# Editing a minibinder against a universal stress protein

Our target is a universal stress protein from Aquificota, or possibly one domain of it. The site is the edge of a beta sheet near its C-terminus, together with the helices and loops on either side.

Here is the target: MELRRIVVCVDFSAITPKVLDWAGEEAKRFGAKVELVHVLEETMPRLAQEMLDLHTLYDKLKEVTVKKLDELKEEIEGKFGIEAETKILNGEPFDAILDYLEETKPDLVMVGAHGKKGVRRILLGSVSEKVARKSPVNVAIVKY

And here is our starting binder, 65 residues long: SEEDPNELTVWIMRDGEYPSIGIEKGDTVIFFPVENINVDIDDEDDVLEFARDQSYLFGDEEEDQ

Folding the sequences together gives this model.
């Protein structure tokens, strides 16, 4: 497998640092470019949609998310000496990720095992399994 | 003899939308949809050879003789 482009799904959870470390190491070893991708969910109550402040709230949420993603990008670029980019998708996380993979066709997509600390090991049947079962792209799953 | 933590575990996932070979080492598993590879998943030797060829994706092997 040639690794030229790696997509990393970032959810800002406790597993995120481990996923990023693995992505940075692989990118350094193979000279690959990393793209950090986050899905911003559109979850707005109907009442909130009828108020002007909803647009402002959404813009603020996006601004914060962009900043957090850029901080992670700069961190892995500095730590591993690699090239990274950031991308924000909108919509339902699973559908948005699959559509993006079909559109861009990276060599590998990296996802963290979805789970909370203190829960038993996540088995295939989570978001990571859904991606692995339906992705046309090779899928790396990083576990706790 | 007891194997070290560098041992690869091979999984075959047949019940998804895409049959896939899973290769696990430590805390990482990589799934390869069969359509992305030239492997007969019904041929155990073919699958095992493919898995060994992918070991480089998990980093350099440490201190094996």
């Amino acid at each position: 497998m040639e690794l030229r482009r790696i997509v990393v799904c970032v959810d800002f959870s406790a597993i995120t640092p481990k996923v990023l470390d693995w992505a940075g190491e692989e990118a350094k070893r193979f000279g690959a470019k990393v793209e950090l991708v986050h899905v911003l969910e559109e979850t707005m109550p109907r009442l909130a949609q009828e108020m002007l402040d909803l647009h402002t709230l959404y813009d603020k949420l996006k601004e914060v998310t962009v900043k957090k993603l850029d901080e992670l990008k700069e961190e892995i670029e500095g730590k591993f000496g690699i090239e990274a980019e950031t991308k924000i998708l909108n919509g339902e996380p699973f559908d948005a990720i699959l559509d993006y993979l079909e559109e861009t066709k990276p060599d590998l997509v990296m996802v963290g095992a979805h789970g909370k600390k203190g829960v038993r090991r996540i088995l295939l049947g989570s978001v990571s399994e859904k991606v692995a079962r339906k992705s046309p792209v090779n899928v790396a799953i990083v576990k706790y | 003899s007891e194997e070290d933590p560098n041992e690869l575990t091979v999984w075959i996932m047949r019940d998804g939308e895409y049959p896939s070979i899973g290769i696990e080492k430590g805390d990482t598993v990589i799934f390869f949809p069969v359509e992305n590879i030239n492997v007969d998943i019904d041929d155990e030797d073919d699958v095992l050879e493919f898995a060994r060829d992918q070991s480089y994706l998990f980093g350099d092997e440490e201190e094996d003789q």

Every structure and binding outcome we discuss is computed rather than measured.

At the start, the binder's fourth strand and the loop before it form backbone hydrogen bonds with target Val139, Ile141 and Lys143. Binder Asp15, Glu24 and Asp27 make salt bridges with target Arg133, Lys143 and Lys18, respectively, while the binder's helix rests against target Met1 and Phe30. Each candidate is built on the running best and compared with it, and only an improvement is carried forward.

## G16S, E17K and G59P

The sequence containing G16S, E17K and G59P is predicted to bind about as tightly as the start. All three edits sit in binder loops. Ser16 settles against target Arg133 and Pro59 against target Trp22, but Lys17 loses the backbone hydrogen bond that Glu17 makes to Arg133. Gains and losses may simply cancel.

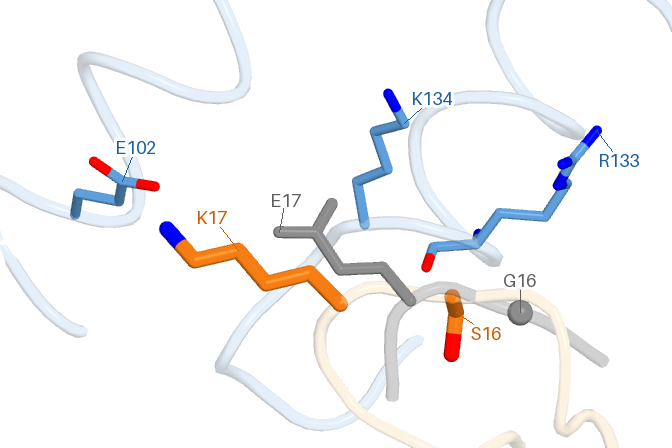
E17K and G16S near target Glu102, Arg133 and Lys134, with old side chains gray, new ones orange and target residues blue. In every panel, a dashed line is a polar contact in that particular model; some don't hold up in repeat predictions, and the text doesn't count them.

## E17L, D27L and N36D

Relative to the running best, E17L, D27L and N36D seem to disfavor complex formation in the model. Among these loop residues, Leu17 gains contact with target Lys134. But Leu27 cannot keep the salt bridge to target Lys18, and Asp36 gives up the hydrogen bonds to target Pro136 and Asn138. Those polar losses plausibly outweigh the added packing.

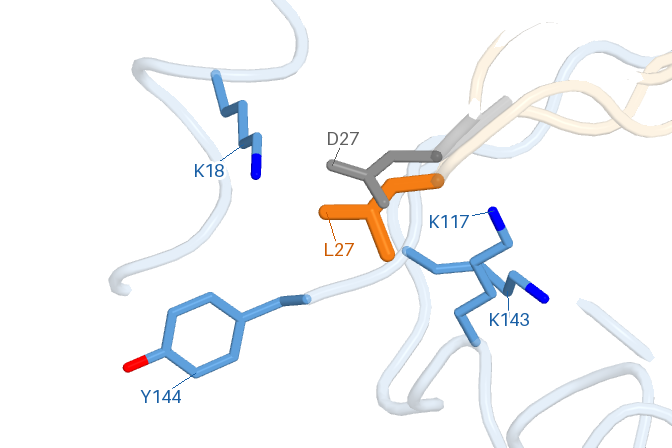
D27L beside target Lys18, Lys143 and Tyr144.

## E17W, L57Y and G59W

Think of E17W, L57Y and G59W as neutral for predicted binding. Binder Trp17 lies against target Leu98 and Lys134, while Trp59 only grazes the surface. In the binder's helix, Tyr57 keeps target Phe30 but lets go of Met1, and Phe58 picks up contacts as Tyr56 loses them. The extra aromatic bulk appears mainly to reshuffle the interface.

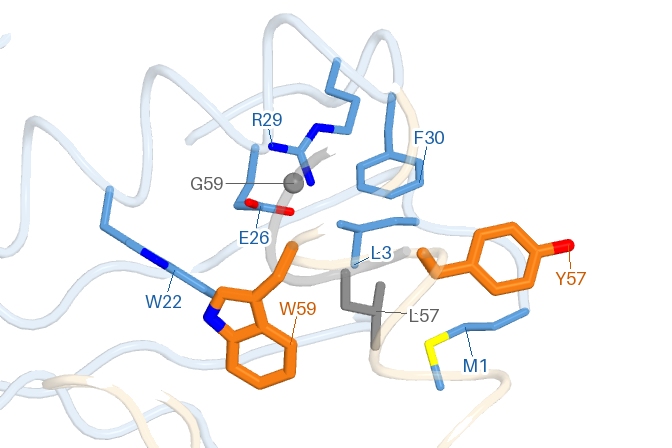
L57Y and G59W with target Met1, Trp22, Arg29 and Phe30.

## G26H and F32N

Binding-wise, the candidate with G26H and F32N is predicted to be severely impaired. Before the edits, binder Gly26 sits in a loop skimming target Lys143, and Phe32, on the pairing strand, covers target Met1 and Asn138. Afterward, the binder cannot be placed reliably. Losing either glycine's flexibility or the aromatic ring could be responsible.

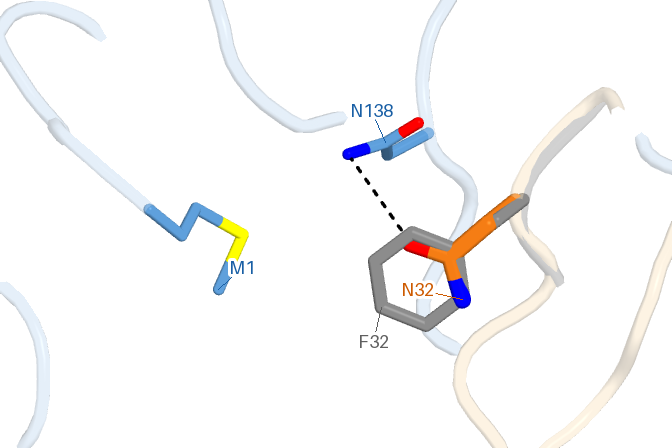
F32N with target Met1 and Asn138.

## E24K, V29A and Q54S

Our summary for E24K, V29A and Q54S is a large predicted setback. With no trustworthy pose, we can only reason from the old contacts. Binder Lys24 puts a positive charge where glutamate pairs with target Lys143, and Ala29 shortens a side chain resting on target Ile141. Binder Gln54 hardly meets the target, making its replacement a less obvious suspect.

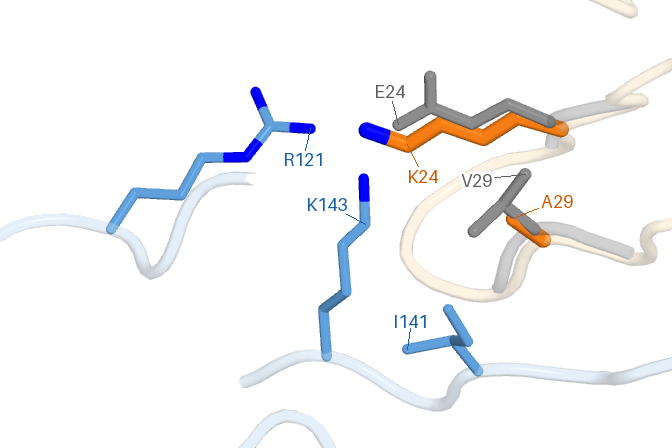
V29A and E24K, laid onto the earlier design's pose, near target Arg121, Ile141 and Lys143.

## E24S, F32L and L57H

Set against the running best, the candidate with E24S, F32L and L57H is a much weaker predicted binder. The edits remove the charge facing target Lys143, the ring covering target Met1 and Asn138, and the leucine against target Met1 and Phe30. The new arrangement is uncertain, and we cannot divide up the blame.

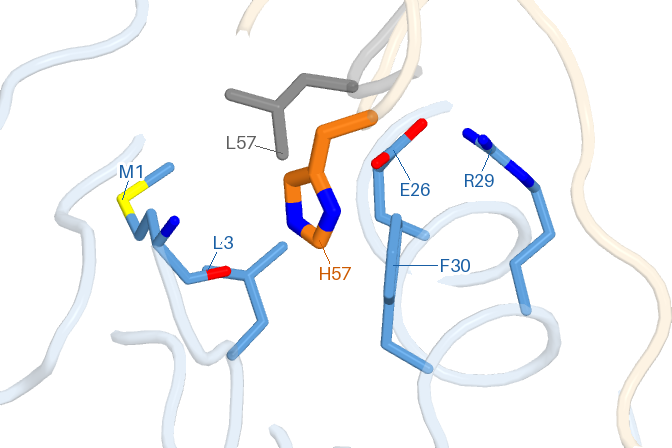
L57H, superimposed on the earlier design's pose, near target Met1, Arg29 and Phe30.

## V29M and F32L

The sequence containing V29M and F32L is expected to bind more loosely. Both edits lie on the pairing strand. Binder Met29 keeps the backbone hydrogen bond to target Ile141, but its packing shifts from that residue to Lys143. Binder Leu32 still reaches target Asn138 and loses Met1. The strand stays paired, so poorer side-chain fit is a reasonable explanation.

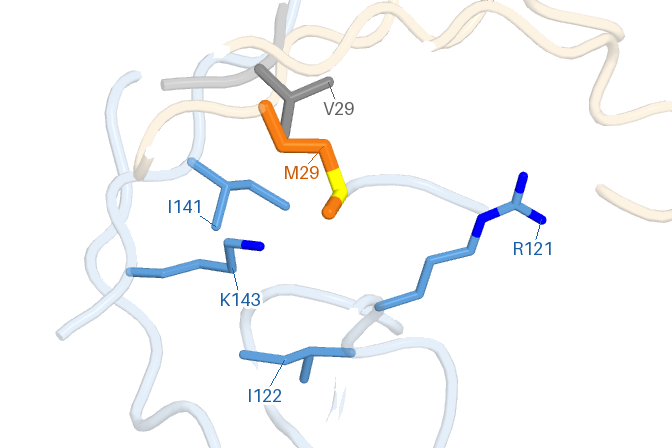
V29M among target Arg121, Ile122, Ile141 and Lys143.

## V29T and Y56R

Relative to the running best, V29T and Y56R seem to favor the modelled complex, and we carry both forward. Binder Thr29 keeps the backbone bond to target Ile141, though the packing there goes. Like valine, and unlike alanine or methionine, threonine is beta-branched, which may suit this strand.

In the binder's helix, Arg56 gives up tyrosine's hydrogen bond to target Met1. It stays on target Phe30, lies along target Arg29 and bonds to that residue's backbone. Either edit could supply the gain.

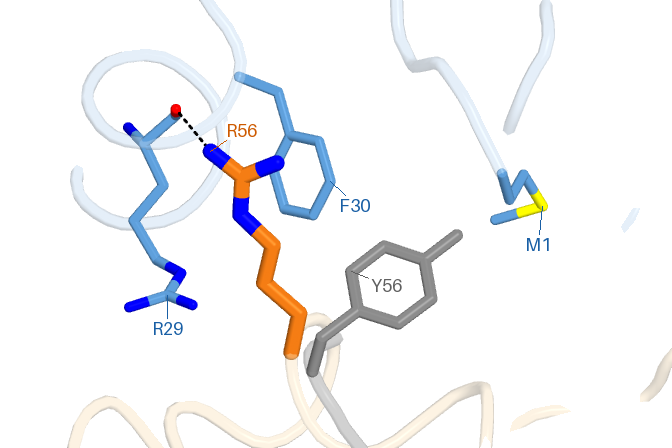
Y56R with target Met1, Arg29 and Phe30.

## K25R, T28V and F31Y

Think of K25R, T28V and F31Y as an upgrade to predicted binding, so all three stay. The contacts do not explain it. Binder position 25 still has no steady partner, Val28 meets target Trp22 as threonine does, and Tyr31 retains the packing against target Ala132 and Ile141. Perhaps the less polar valine is a better neighbor for tryptophan.

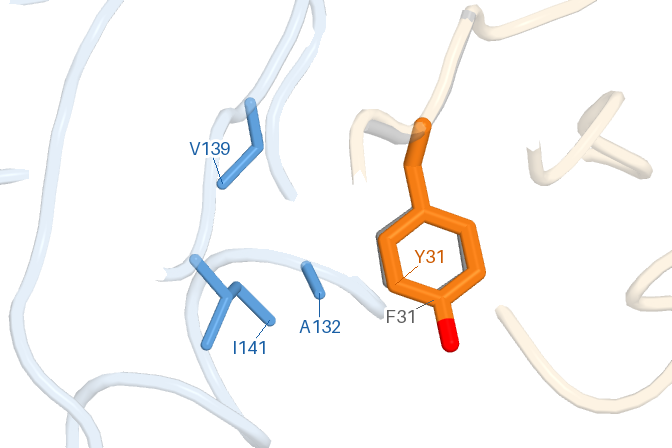
F31Y beside target Ala132, Val139 and Ile141.

## D27A, L57R and E61F

In terms of computed binding, the candidate with D27A, L57R and E61F is impaired. Binder Ala27 forfeits the salt bridge to target Lys18. In the helix, Arg57 loses leucine's packing against target Met1, Leu3 and Phe30, and neighboring Arg56 loses contacts too. Binder Phe61 reaches target Trp22 from a loop, but apparently cannot compensate.

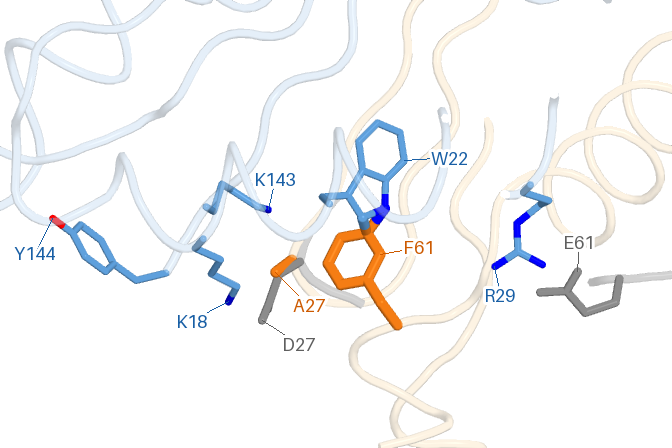
D27A and E61F with target Lys18, Trp22, Arg29 and Lys143.

## M13I, F32H and R56K

The verdict on M13I, F32H and R56K is a major predicted setback. Binder Ile13 gains packing against target Arg133, and His32 still meets target Met1 and Asn138, although with a more polar ring. Binder Lys56 loses arginine's hold on target Arg29 and Phe30, suggesting that positive charge alone is insufficient there. Binder Asn36 also loses its bond to Asn138, so several causes are possible.

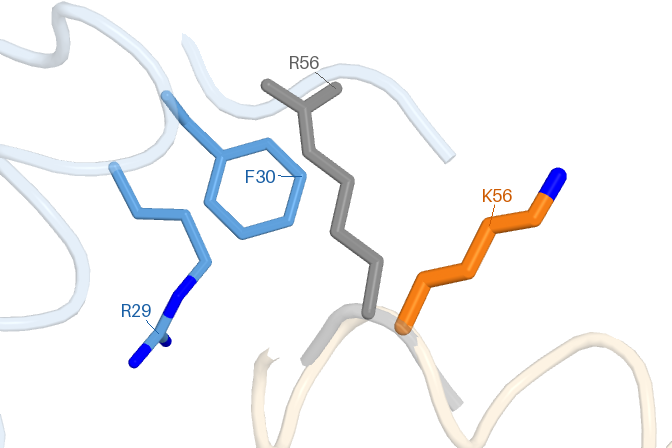
R56K next to target Arg29 and Phe30.

## P5V, P19E and Q54H

Set against the running best, the candidate with P5V, P19E and Q54H is a stronger predicted binder and takes its place. In the helix, His54 rests on target Met1, which glutamine only brushes. Binder Val5 and Glu19 have no steady target partners, but removing prolines may help their strands form.

Next to Glu19, Tyr18 gains packing against target Arg133 and a hydrogen bond to the backbone of target Ser135. Binder Tyr31 also reaches target Ile122, while some other contacts lapse. We cannot credit any single edit.

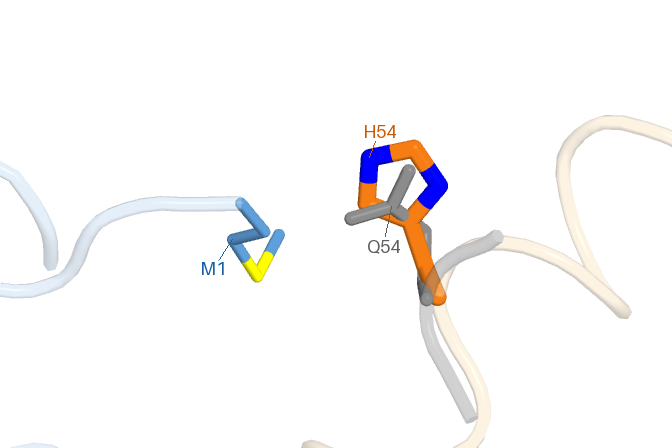
Q54H beside target Met1.

## Y18N, E24I and V28L

The sequence containing Y18N, E24I and V28L is predicted to bind far more loosely. Binder Leu28 still meets target Trp22, so suspicion falls on the third strand. There, the short Asn18 loses tyrosine's packing against target Arg133 and Lys134 and its bond to Ser135, while Ile24 has no charge to offer target Lys143.

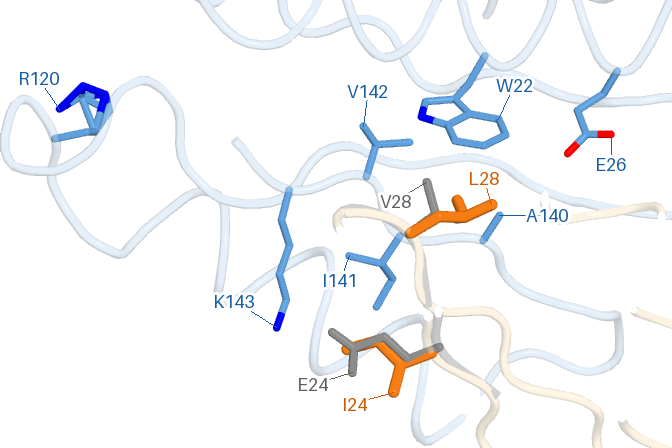
V28L and E24I with target Trp22, Ile141, Val142 and Lys143.

## E3V, Y18L and F32I

Compared with the running best, E3V, Y18L and F32I seem to strongly disfavor the modelled complex. Binder position 3 stays off the interface, and Ile32 keeps contact with target Asn138. Binder Leu18 retains target Lys134 but loses Arg133 and the hydrogen bond to Ser135. A plain hydrophobic side chain may be too little here, though losing the ring at position 32 could also matter.

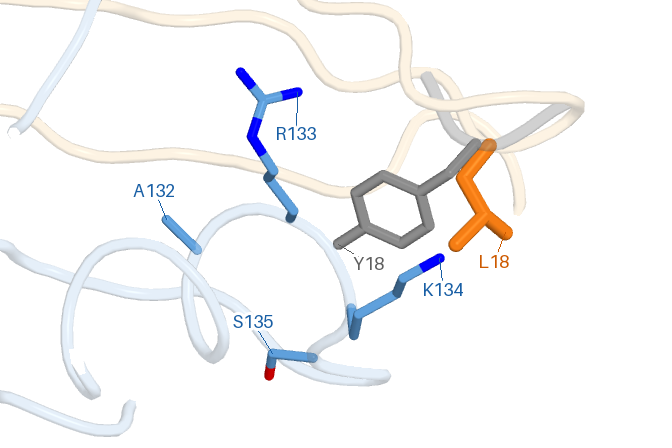
Y18L facing target Ala132, Arg133, Lys134 and Ser135.

## M13L, D15Y and Y18R

Think of M13L, D15Y and Y18R as a steep downgrade to predicted binding. On the binder's second strand, Leu13 slips off target Arg133, and Tyr15 touches it but loses aspartate's salt bridges to Arg133 and Lys134. Binder Arg18 preserves the bond to target Ser135, yet brings positive charge to an already positive patch. Electrostatic mismatch is a plausible reading.

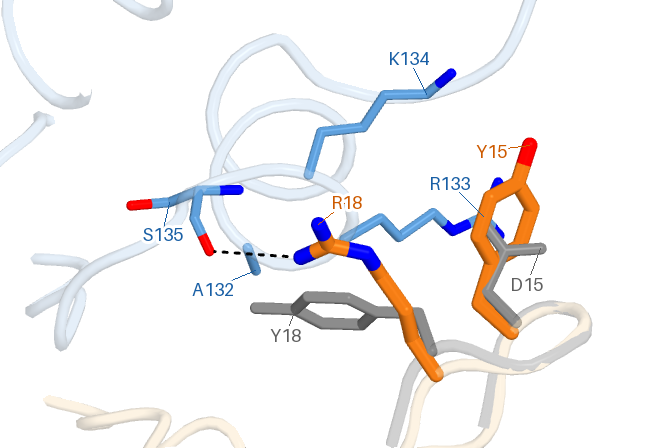
Y18R and D15Y near target Arg133, Lys134 and Ser135.

## E3Y, D4H and D53N

Binding-wise, the candidate with E3Y, D4H and D53N is predicted to be improved, and we keep it. Binder positions 3 and 4, in the first strand, and 53, in the helix, have no steady target contact before or after, so contacts leave this gain unexplained. Binder Tyr31 even loses target Ile122, which suggests that contact is dispensable.

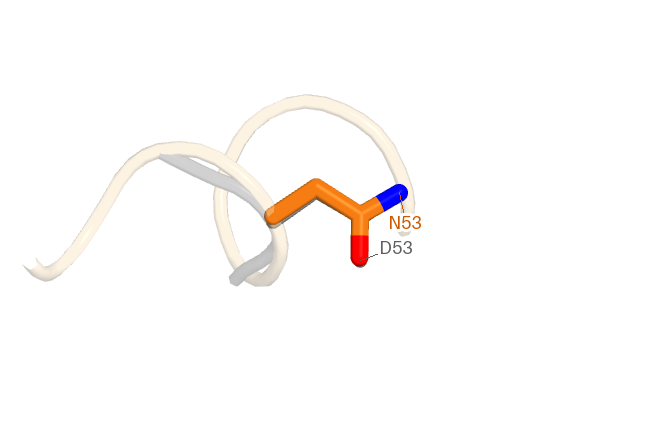
D53N, with no target residue close enough to draw.

## What this target wants from a binder

That candidate is our overall best, with far better predicted binding than the start and a confidently modelled interface. It carries E3Y, D4H, P5V, P19E, K25R, T28V, V29T, F31Y, D53N, Q54H and Y56R.

Here is its sequence: SEYHVNELTVWIMRDGEYESIGIERGDVTIYFPVENINVDIDDEDDVLEFARNHSRLFGDEEEDQ

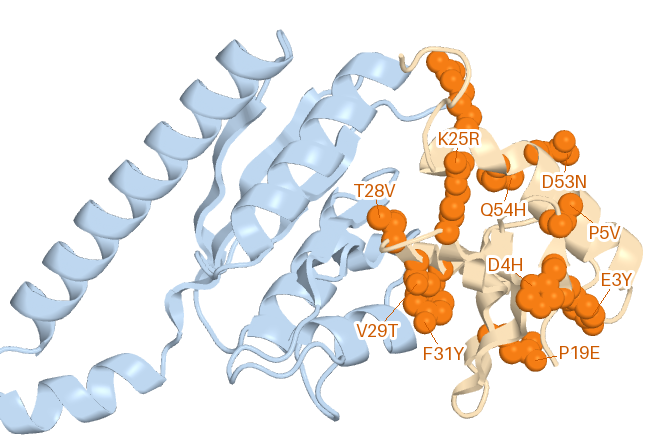
The final complex, with the target pale blue, the binder pale orange and side chains that differ from the start as orange spheres.

Because the edits come in groups, our lessons about single positions are inferences. The predictions favor a binder strand paired with the target's sheet edge, with hydrophobic Val28 and Ile30 against target Trp22, a beta-branched residue at 29, and aromatic Tyr31 and Phe32. Every candidate that replaces Phe32 fares worse.

Around that strand, they favor acidic side chains at binder positions 15, 24 and 27, facing target Arg133, Lys143 and Lys18. At binder position 18 they favor tyrosine, which both packs and hydrogen-bonds. In the helix, the preferred combination is His54, Arg56 and Leu57, covering target Met1, Arg29 and Phe30.

What should we avoid? The predictions argue against removing those salt bridges, replacing Tyr18 or Phe32, and putting histidine or arginine at binder position 57. They also give us no reason to add loop bulk merely to touch more of the target.